# Designing an antibody Fv against a ribonuclease P protein

The target is the ribonuclease P protein component from Prevotellaceae: MERTVHRLTFPKRERMVSQRQIDELFGGGHSSSLAAYPLRAVFLKKERQQGDSPVQLLISVPKKRFHHAVDRNRVKRQIREGWRSHQQVLREALPSDQQLLVALVWLSDQHLLTNEVENRVVSLIQRISEKL

The starting Fv, with heavy (H:) and light (L:) chains each numbered sequentially: VH: EVQLVESGPGLVQPSQSLSITCTVSGFDLDILGIHWVRQSPGKGLEWLGVIDFVGKTYYNAAFISRLSITKDNSKSQVFFKMNSLQPNDTAVYYCDREDVVTGGLYYWGQGTLVTVSA VL: DVLMTQSPLSLPVSLGDQASISCRSSQTLLDDDDDNDLEWYLQKPGQSPKLLIYKASNRFYGVPDRFSGSGSGTDFTLKISRVEAEDLGVYYCFQSLQDRFTFGGGTKLEIK

Structure prediction before any mutation:
């Protein structure tokens, strides 16, 4: 019970919105990468500052993969569902003085079934947690 | 530091092909796409096309018959080719890194001027 | 295509003035994450455009706090609280919501 309601949401503070963090994640050479086609995870563990959420997520479904916003949003919703229900694995594996930045990037111009997308997200979450 | 540098021929004769190389650093081409934009006095800024991180291309319909974008991830280079240039193709040509979240053009090269002689 | 309309086309100012530039889009730029996919760029003479504002209101790092962006949906504004000589040039708005990206026509900020 204790984490069920909290873990089933994706609040704004858990979204990566800082361009500095995004550029650090993609541009620094210190990030790790894992794939579960059609998803790729890029992630970085760093020192946690006061006020930071321990885990922040960026979901990227590039416009060139899906021309229409409705298709991109469908994929984003599928990714959020897998993330929201399983991210606690990362929080539990992460030392309290550390922050984890994660980007999940969609690589295909095709839709998958929701359970297929969720399975890829779960696989990536477990594999990331093993590297923490 | 994200950097993009365009290298092109400067002067092109009418009906010839234009080739421009975009050399990038500070990010990985197998994770981020590269857009091409040109700027001319008569038409302003025009988006030309994009090559994404898996190598798939999307072109502005006005240019699709004569535009080809390719890349070599291991060299951190993107190659822009446009055929059948005419004087009104005279412009500054830019390569731009897409933003991960919005797909916006947050990082621009310095541009290379291409003049098509009359 | 999303039409991006800027006004004014030319904005003469004295140094230290406030400046305000408008951008309107023919379609909403609000995405499913409640972000407006609207950017502002400054192009100084002889240079490429440089990003000032992303997602309508966020200053890119290194951009002075005298620049501010506001607006949502179809109507957006860039304000400069006290114009400095380094702020002169052409300002462009740009939409990144639809994959055929489109630019405003530009607003030239110049000395009276």
């Amino acid at each position: 019970m204790e984490r069920t309601v909290h873990r089933l949401t994706f609040p704004k503070r858990e979204r990566m919105v800082s361009q500095r963090q995004i550029d650090e994640l993609f541009g620094g050479g210190h990030s790790s990468s894992l794939a579960a086609y059609p998803l790729r995870a890029v992630f970085l563990k760093k020192e946690r500052q006061q006020g930071d959420s321990p885990v922040q997520l960026l979901i990227s479904v590039p416009k060139k993969r899906f021309h229409h916003a409705v298709d991109r949003n469908r994929v984003k919703r599928q990714i959020r569902e897998g993330w929201r229900s399983h991210q606690q694995v990362l929080r539990e594996a992460l030392p309290s003085d550390q922050q984890l930045l994660v980007a999940l990037v969609w690589l295909s111009d095709q839709h998958l079934l929701t359970n297929e997308v969720e399975n890829r997200v779960v696989s990536l979450i477990q594999r990331i947690s093993e590297k923490l | 530091e994200v950097q993009l540098v365009e290298s092109g021929p400067g002067l092109v004769q009418p009906s010839q092909s234009l080739s421009i190389t975009c050399t990038v650093s500070g990010f990985d081409l197998d994770i981020l796409g590269i857009h091409w934009v040109r700027q001319s006095p008569g038409k302003g800024l025009e988006w030309l096309g994009v090559i994404d991180f898996v190598g798939k291309t999307y072109y502005n319909a006005a240019f699709i018959s004569r535009l080809s974008i390719t890349k070599d991830n291991s060299k951190s280079q993107v190659f822009f080719k446009m055929n059948s240039l005419q004087p009104n193709d005279t412009a500054v040509y830019y390569c731009d890194r897409e933003d991960v979240v919005t797909g916006g053009l947050y990082y621009w090269g310095q541009g290379t001027l291409v003049t098509v002689s009359a | 295509d999303v039409l991006m309309t800027q006004s004014p086309l030319s904005l003469p100012v004295s140094l230290g003035d406030q400046a305000s530039i408008s951008c309107r889009s023919s379609q909403t730029l609000l995405d499913d994450d409640d972000d407006n996919d609207l950017e502002w760029y400054l192009q100084k003479p002889g240079q490429s455009p440089k990003l000032l504002i992303y997602k309508a209101s966020n200053r890119f790092y290194g951009v002075p706090d005298r620049f501010s962006g506001s607006g949502s949906g179809t109507d957006f504004t860039l304000k400069i609280s006290r114009v400095e000589a380094e702020d002169l040039g052409v300002y462009y708005c740009f939409q990144s919501l639809q994959d055929r990206f489109t630019f405003g026509g530009g607003t030239k900020l110049e000395i009276k």

All structures and binding effects here are computed, not measured.

## Round 1: H:Asp52 to Glu

Problem: The starting design has no reliable pose, so the contacts of H:Asp52 in CDR-H2 are unknown. What does replacing it with Glu do to affinity?

Solution: Lowers it, by prediction. Glu keeps the charge and adds length, but the pose stays uncertain and offers no explanation.

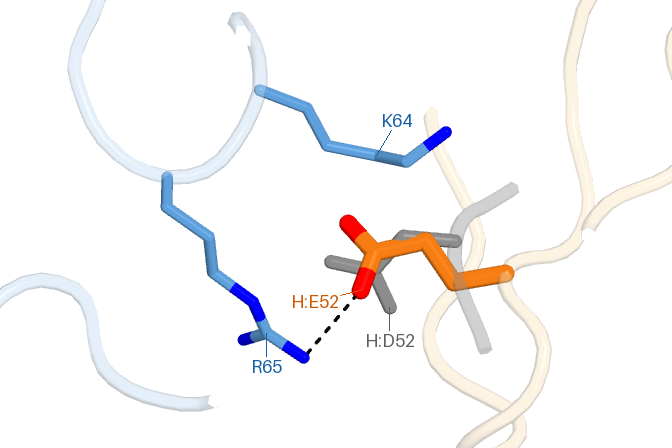
H:Asp52 to Glu with target Lys64 and Arg65, showing the old side chain in gray, the new in orange and target residues in blue. The close-ups each come from a single predicted structure, whose polar contacts are dashed; some don't hold up in repeat predictions, and the text doesn't count them.

## Round 2: H:Lys56 to Arg

Problem: H:Lys56, also in CDR-H2, has no known partner yet. What's the effect of Arg here?

Solution: Negative, as modelled. The positive charge remains, and no dependable pose shows why the larger group fares worse.

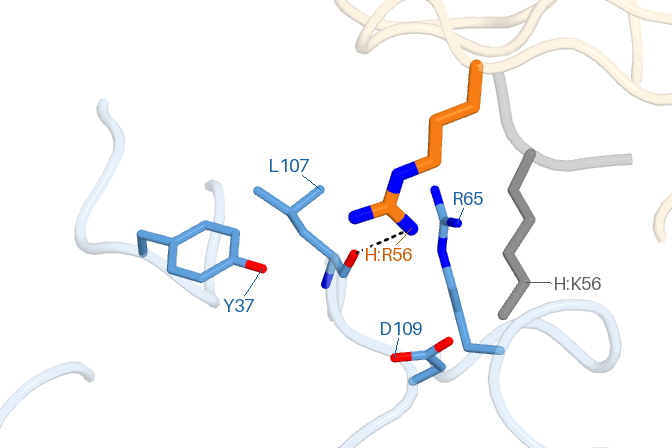
H:Lys56 to Arg with target Tyr37, Arg65, Leu107 and Asp109.

## Round 3: H:Ile31 to Glu

Problem: H:Ile31 lies in CDR-H1, its contacts unresolved. Is replacing it with Glu neutral for binding?

Solution: No, it's predicted to be detrimental. Exchanging a hydrocarbon for a charge leaves the pose unsettled.

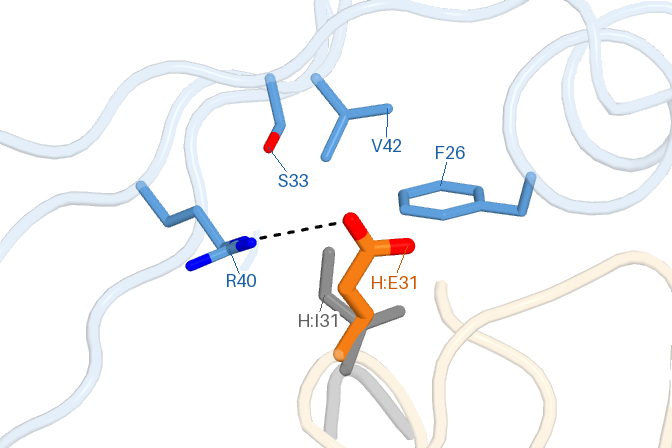
H:Ile31 to Glu with target Phe26, Ser33, Arg40 and Val42.

## Round 4: H:Asp52 to Trp

Problem: H:Asp52 still has no assignable contacts. What does Trp here do to affinity?

Solution: Lowers the computed affinity, again without a trustworthy pose. Both alternatives so far are larger than Asp, so size may matter.

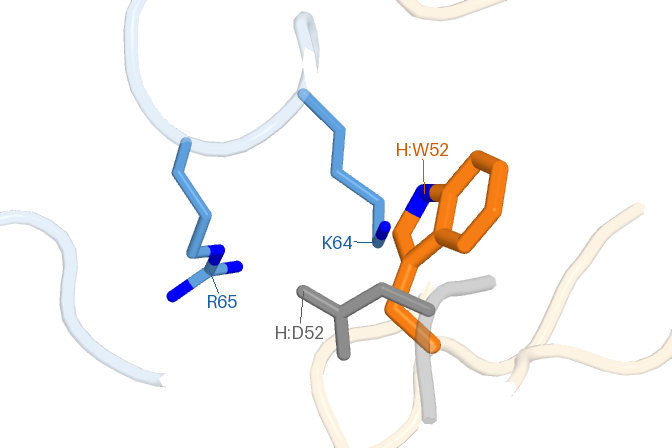
H:Asp52 to Trp with target Lys64 and Arg65.

## Round 5: L:Asp33 to Thr

Problem: L:Asp33 belongs to an acidic run in CDR-L1, with partners unknown. How does Thr affect binding?

Solution: Negatively, in the model. The pose remains doubtful, though losing an acid could weaken attraction to this basic target.

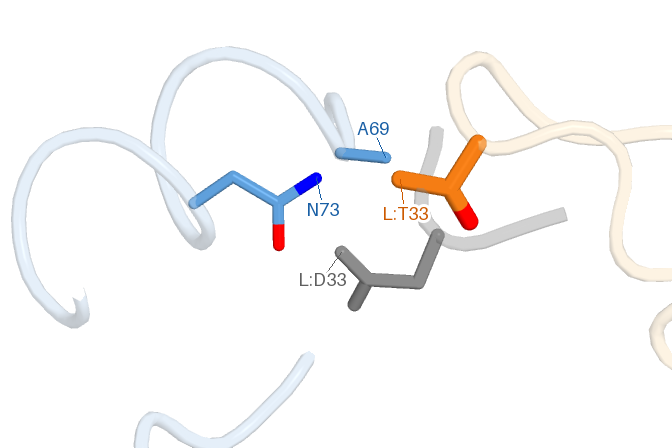
L:Asp33 to Thr with target Ala69 and Asn73, the old binder laid onto the new pose.

## Round 6: L:Tyr54 to Ile

Problem: The framework residue L:Tyr54 has no established contacts. Is replacing it with Ile neutral?

Solution: No, it's expected to weaken binding. The ring and hydroxyl are gone, but without a credible pose the cause stays open.

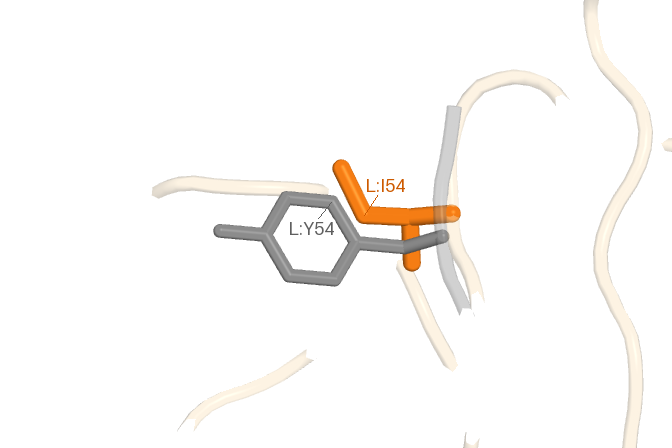
L:Tyr54 to Ile, the old binder laid onto the new pose, with no target residue close enough to draw.

## Round 7: H:Phe53 to Met

Problem: H:Phe53 sits in CDR-H2, its contacts likewise undetermined. What does Met here do to affinity?

Solution: Raises it greatly, by prediction, and this becomes the best design so far. A well-defined pose appears, with H:Met53 against target Val105 and Leu107. A flexible hydrophobic chain probably fits this patch better than a rigid ring.

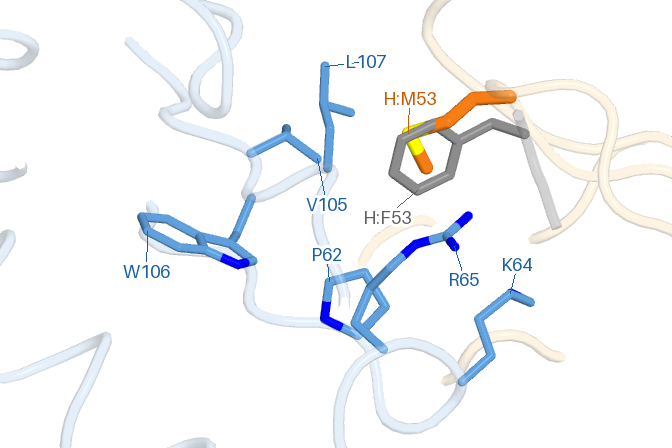
H:Phe53 to Met with target residues including Lys64, Arg65, Val105 and Leu107.

## Round 8: L:Ser96 to Asp

Problem: L:Ser96 in CDR-L3 makes no consistent contact with the target. What's the effect of Asp here?

Solution: Negative, as computed, so Ser stays. Asp finds no lasting partner either. L:Asp32 gains contact with target His68, but H:Asp52 loses its packing on target Lys64 and H:Asp99 its hydrogen bond to target Gln19. The harm seems indirect.

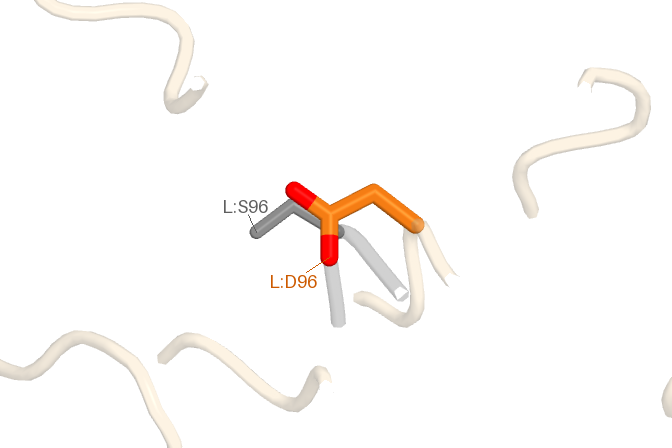
L:Ser96 to Asp, with no target residue close enough to draw.

## Round 9: H:Asp52 to Phe

Problem: H:Asp52 now rests against target Lys64 and forms a salt bridge with target Arg65. Is replacing it with Phe neutral?

Solution: No, it's predicted to be highly detrimental, and the pose becomes unreliable. This basic loop apparently favors a short acid, consistent with the Glu and Trp results.

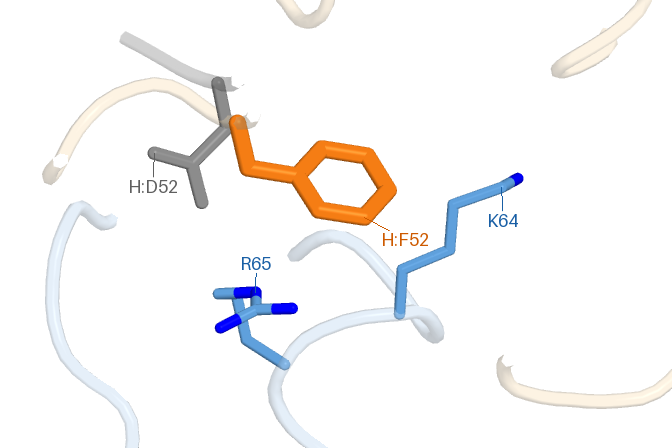
H:Asp52 to Phe with target Lys64 and Arg65.

## Round 10: H:Asp99 to Tyr

Problem: H:Asp99 in CDR-H3 hydrogen-bonds to target Gln19. What does Tyr here do to affinity?

Solution: Raises the modelled affinity, and Tyr joins H:Met53 in the best design so far. The ring only grazes target Gln19, which now hydrogen-bonds to L:Tyr54. H:Asp30 gains packing and a backbone hydrogen bond with target Arg40, while H:Val2 loses a backbone bond to target Gly27. The benefit may come from this resettling of the interface.

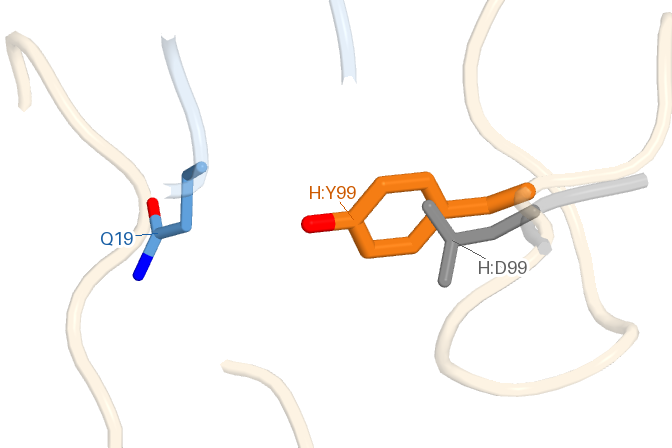
H:Asp99 to Tyr with target Gln19.

## Round 11: L:Asp32 to Phe

Problem: L:Asp32 in CDR-L1 touches target Ala69 and hydrogen-bonds to its backbone. What's the effect of Phe here?

Solution: Strongly negative, by prediction. Phe lies against target Asn73 and Arg77 instead, and L:Asp33 switches its salt bridge from target Arg72 to Lys76. H:Tyr58 gains a hydrogen bond to target Arg65, and L:Asp37 packs against target Lys63. However, H:Asp30 loses packing on target Arg40, and H:Tyr107 its hydrogen bond to target Asp23. Phe cannot make the original backbone bond, which probably helps position the loop.

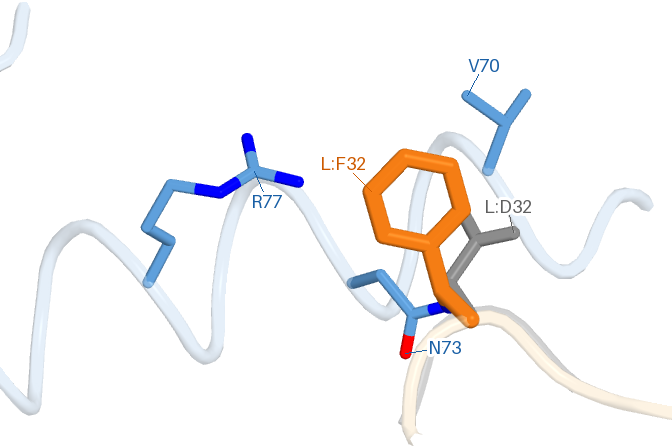
L:Asp32 to Phe with target Val70, Asn73 and Arg77, the old binder laid onto the new pose.

## Round 12: H:Tyr106 to Ile

Problem: H:Tyr106 in CDR-H3 leans on target Asp23. Is replacing it with Ile neutral?

Solution: Yes, roughly neutral in the model, and Tyr is kept. Ile scarcely reaches target Asp23. H:Glu1 and H:Val2 gain backbone bonds to the target's Gly27–Gly29 loop, while H:Gly26 loses one. The H:Asp30 bond to target Arg40 and H:Met53 contact with target Val105 also go. Gains and losses may cancel.

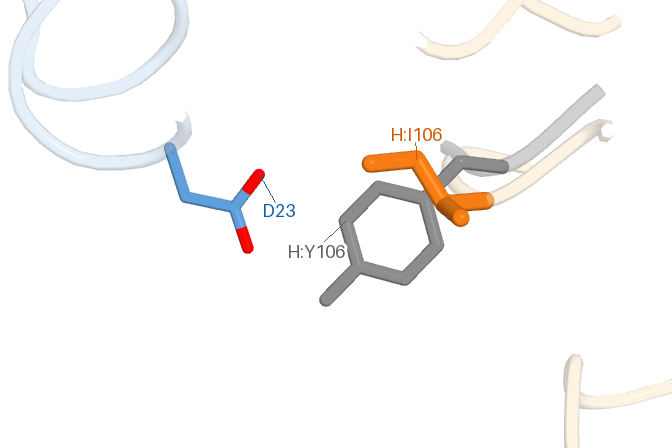
H:Tyr106 to Ile with target Asp23.

## Round 13: H:Asp52 to Phe, with H:Tyr99 present

Problem: H:Asp52 still packs against target Lys64 and pairs with target Arg65. What does Phe do to affinity in this background?

Solution: Lowers it sharply, as computed. Phe touches target Lys64 but cannot form the salt bridge. L:Asp32 gains a hydrogen bond to target His68, while H:Asp30, H:Tyr58 and H:Tyr107 lose interactions with target Arg40, Lys64 and Asp23, respectively. Packing alone seems unable to replace the charge pair.

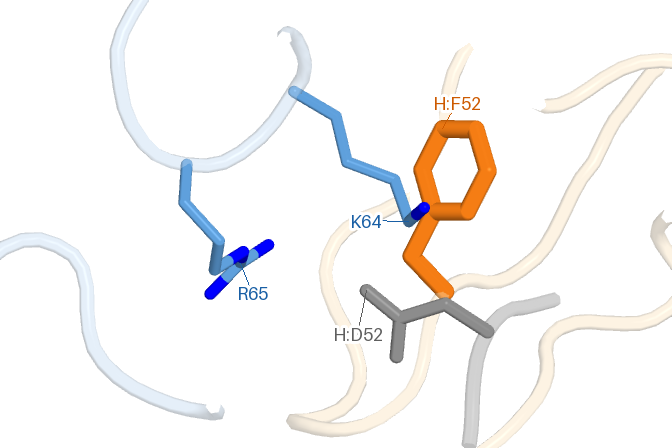
H:Asp52 to Phe with target Lys64 and Arg65.

## Round 14: H:Val100 to Ile

Problem: H:Val100 in CDR-H3 sits against target Phe26. What's the effect of Ile here?

Solution: Positive, by prediction, and it is carried forward. Ile keeps that contact and reaches target Ser60, while L:Asp32 gains a hydrogen bond to target His68. The extra carbon likely fills spare room.

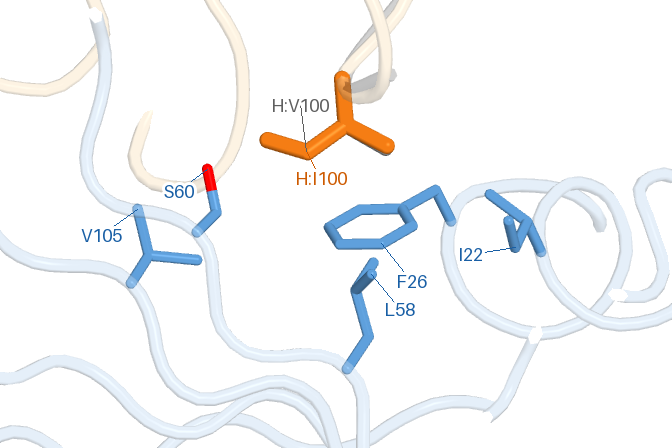
H:Val100 to Ile with target Ile22, Phe26, Leu58, Ser60 and Val105.

## The resulting design

The best design overall combines H:Phe53 to Met, H:Asp99 to Tyr and H:Val100 to Ile. It has a confidently modelled interface and is predicted to bind far better than the start.

Its sequence: VH: EVQLVESGPGLVQPSQSLSITCTVSGFDLDILGIHWVRQSPGKGLEWLGVIDMVGKTYYNAAFISRLSITKDNSKSQVFFKMNSLQPNDTAVYYCDREYIVTGGLYYWGQGTLVTVSA VL: DVLMTQSPLSLPVSLGDQASISCRSSQTLLDDDDDNDLEWYLQKPGQSPKLLIYKASNRFYGVPDRFSGSGSGTDFTLKISRVEAEDLGVYYCFQSLQDRFTFGGGTKLEIK

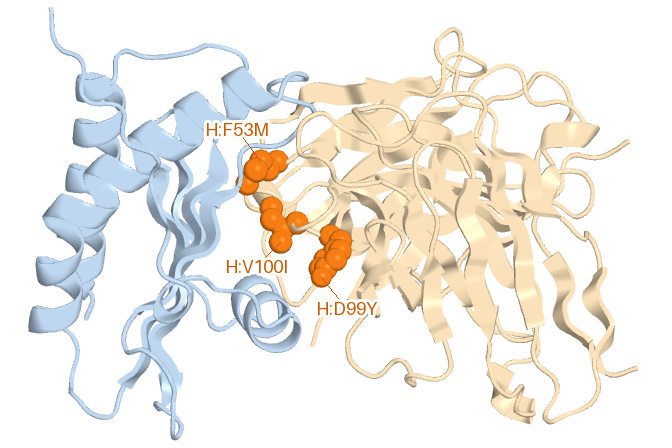
The whole complex, with the target pale blue, the binder pale orange and side chains that differ from the start as orange spheres.

## What does this target want from a binder?

The predictions favor well-fitted, nonaromatic hydrophobic side chains at two sites: H:Met53 on target Val105 and Leu107, and H:Ile100 on target Phe26 and Ser60.

They also favor acids along the target's basic stretch. H:Asp52 pairs with target Arg65, H:Glu98 with target Lys64, L:Asp31 and L:Asp37 with target Lys63, and L:Asp33 with target Arg72. L:Asp32 hydrogen-bonds to target His68. In the reverse arrangement, H:Lys56 pairs with target Asp109.

Tyrosines cover the helix bearing target Gln19 and Asp23. L:Tyr54, L:Tyr61 and H:Tyr106 hydrogen-bond there, although the last tolerates Ile. H:Tyr99 is favored over Asp despite little direct contact.

The models argue most strongly against Phe in place of H:Asp52 or L:Asp32, and also against Asp in place of L:Ser96. The setbacks at H:Ile31, H:Lys56, L:Asp33 and L:Tyr54 came without a reliable pose, so they suggest keeping those residues but say less about why.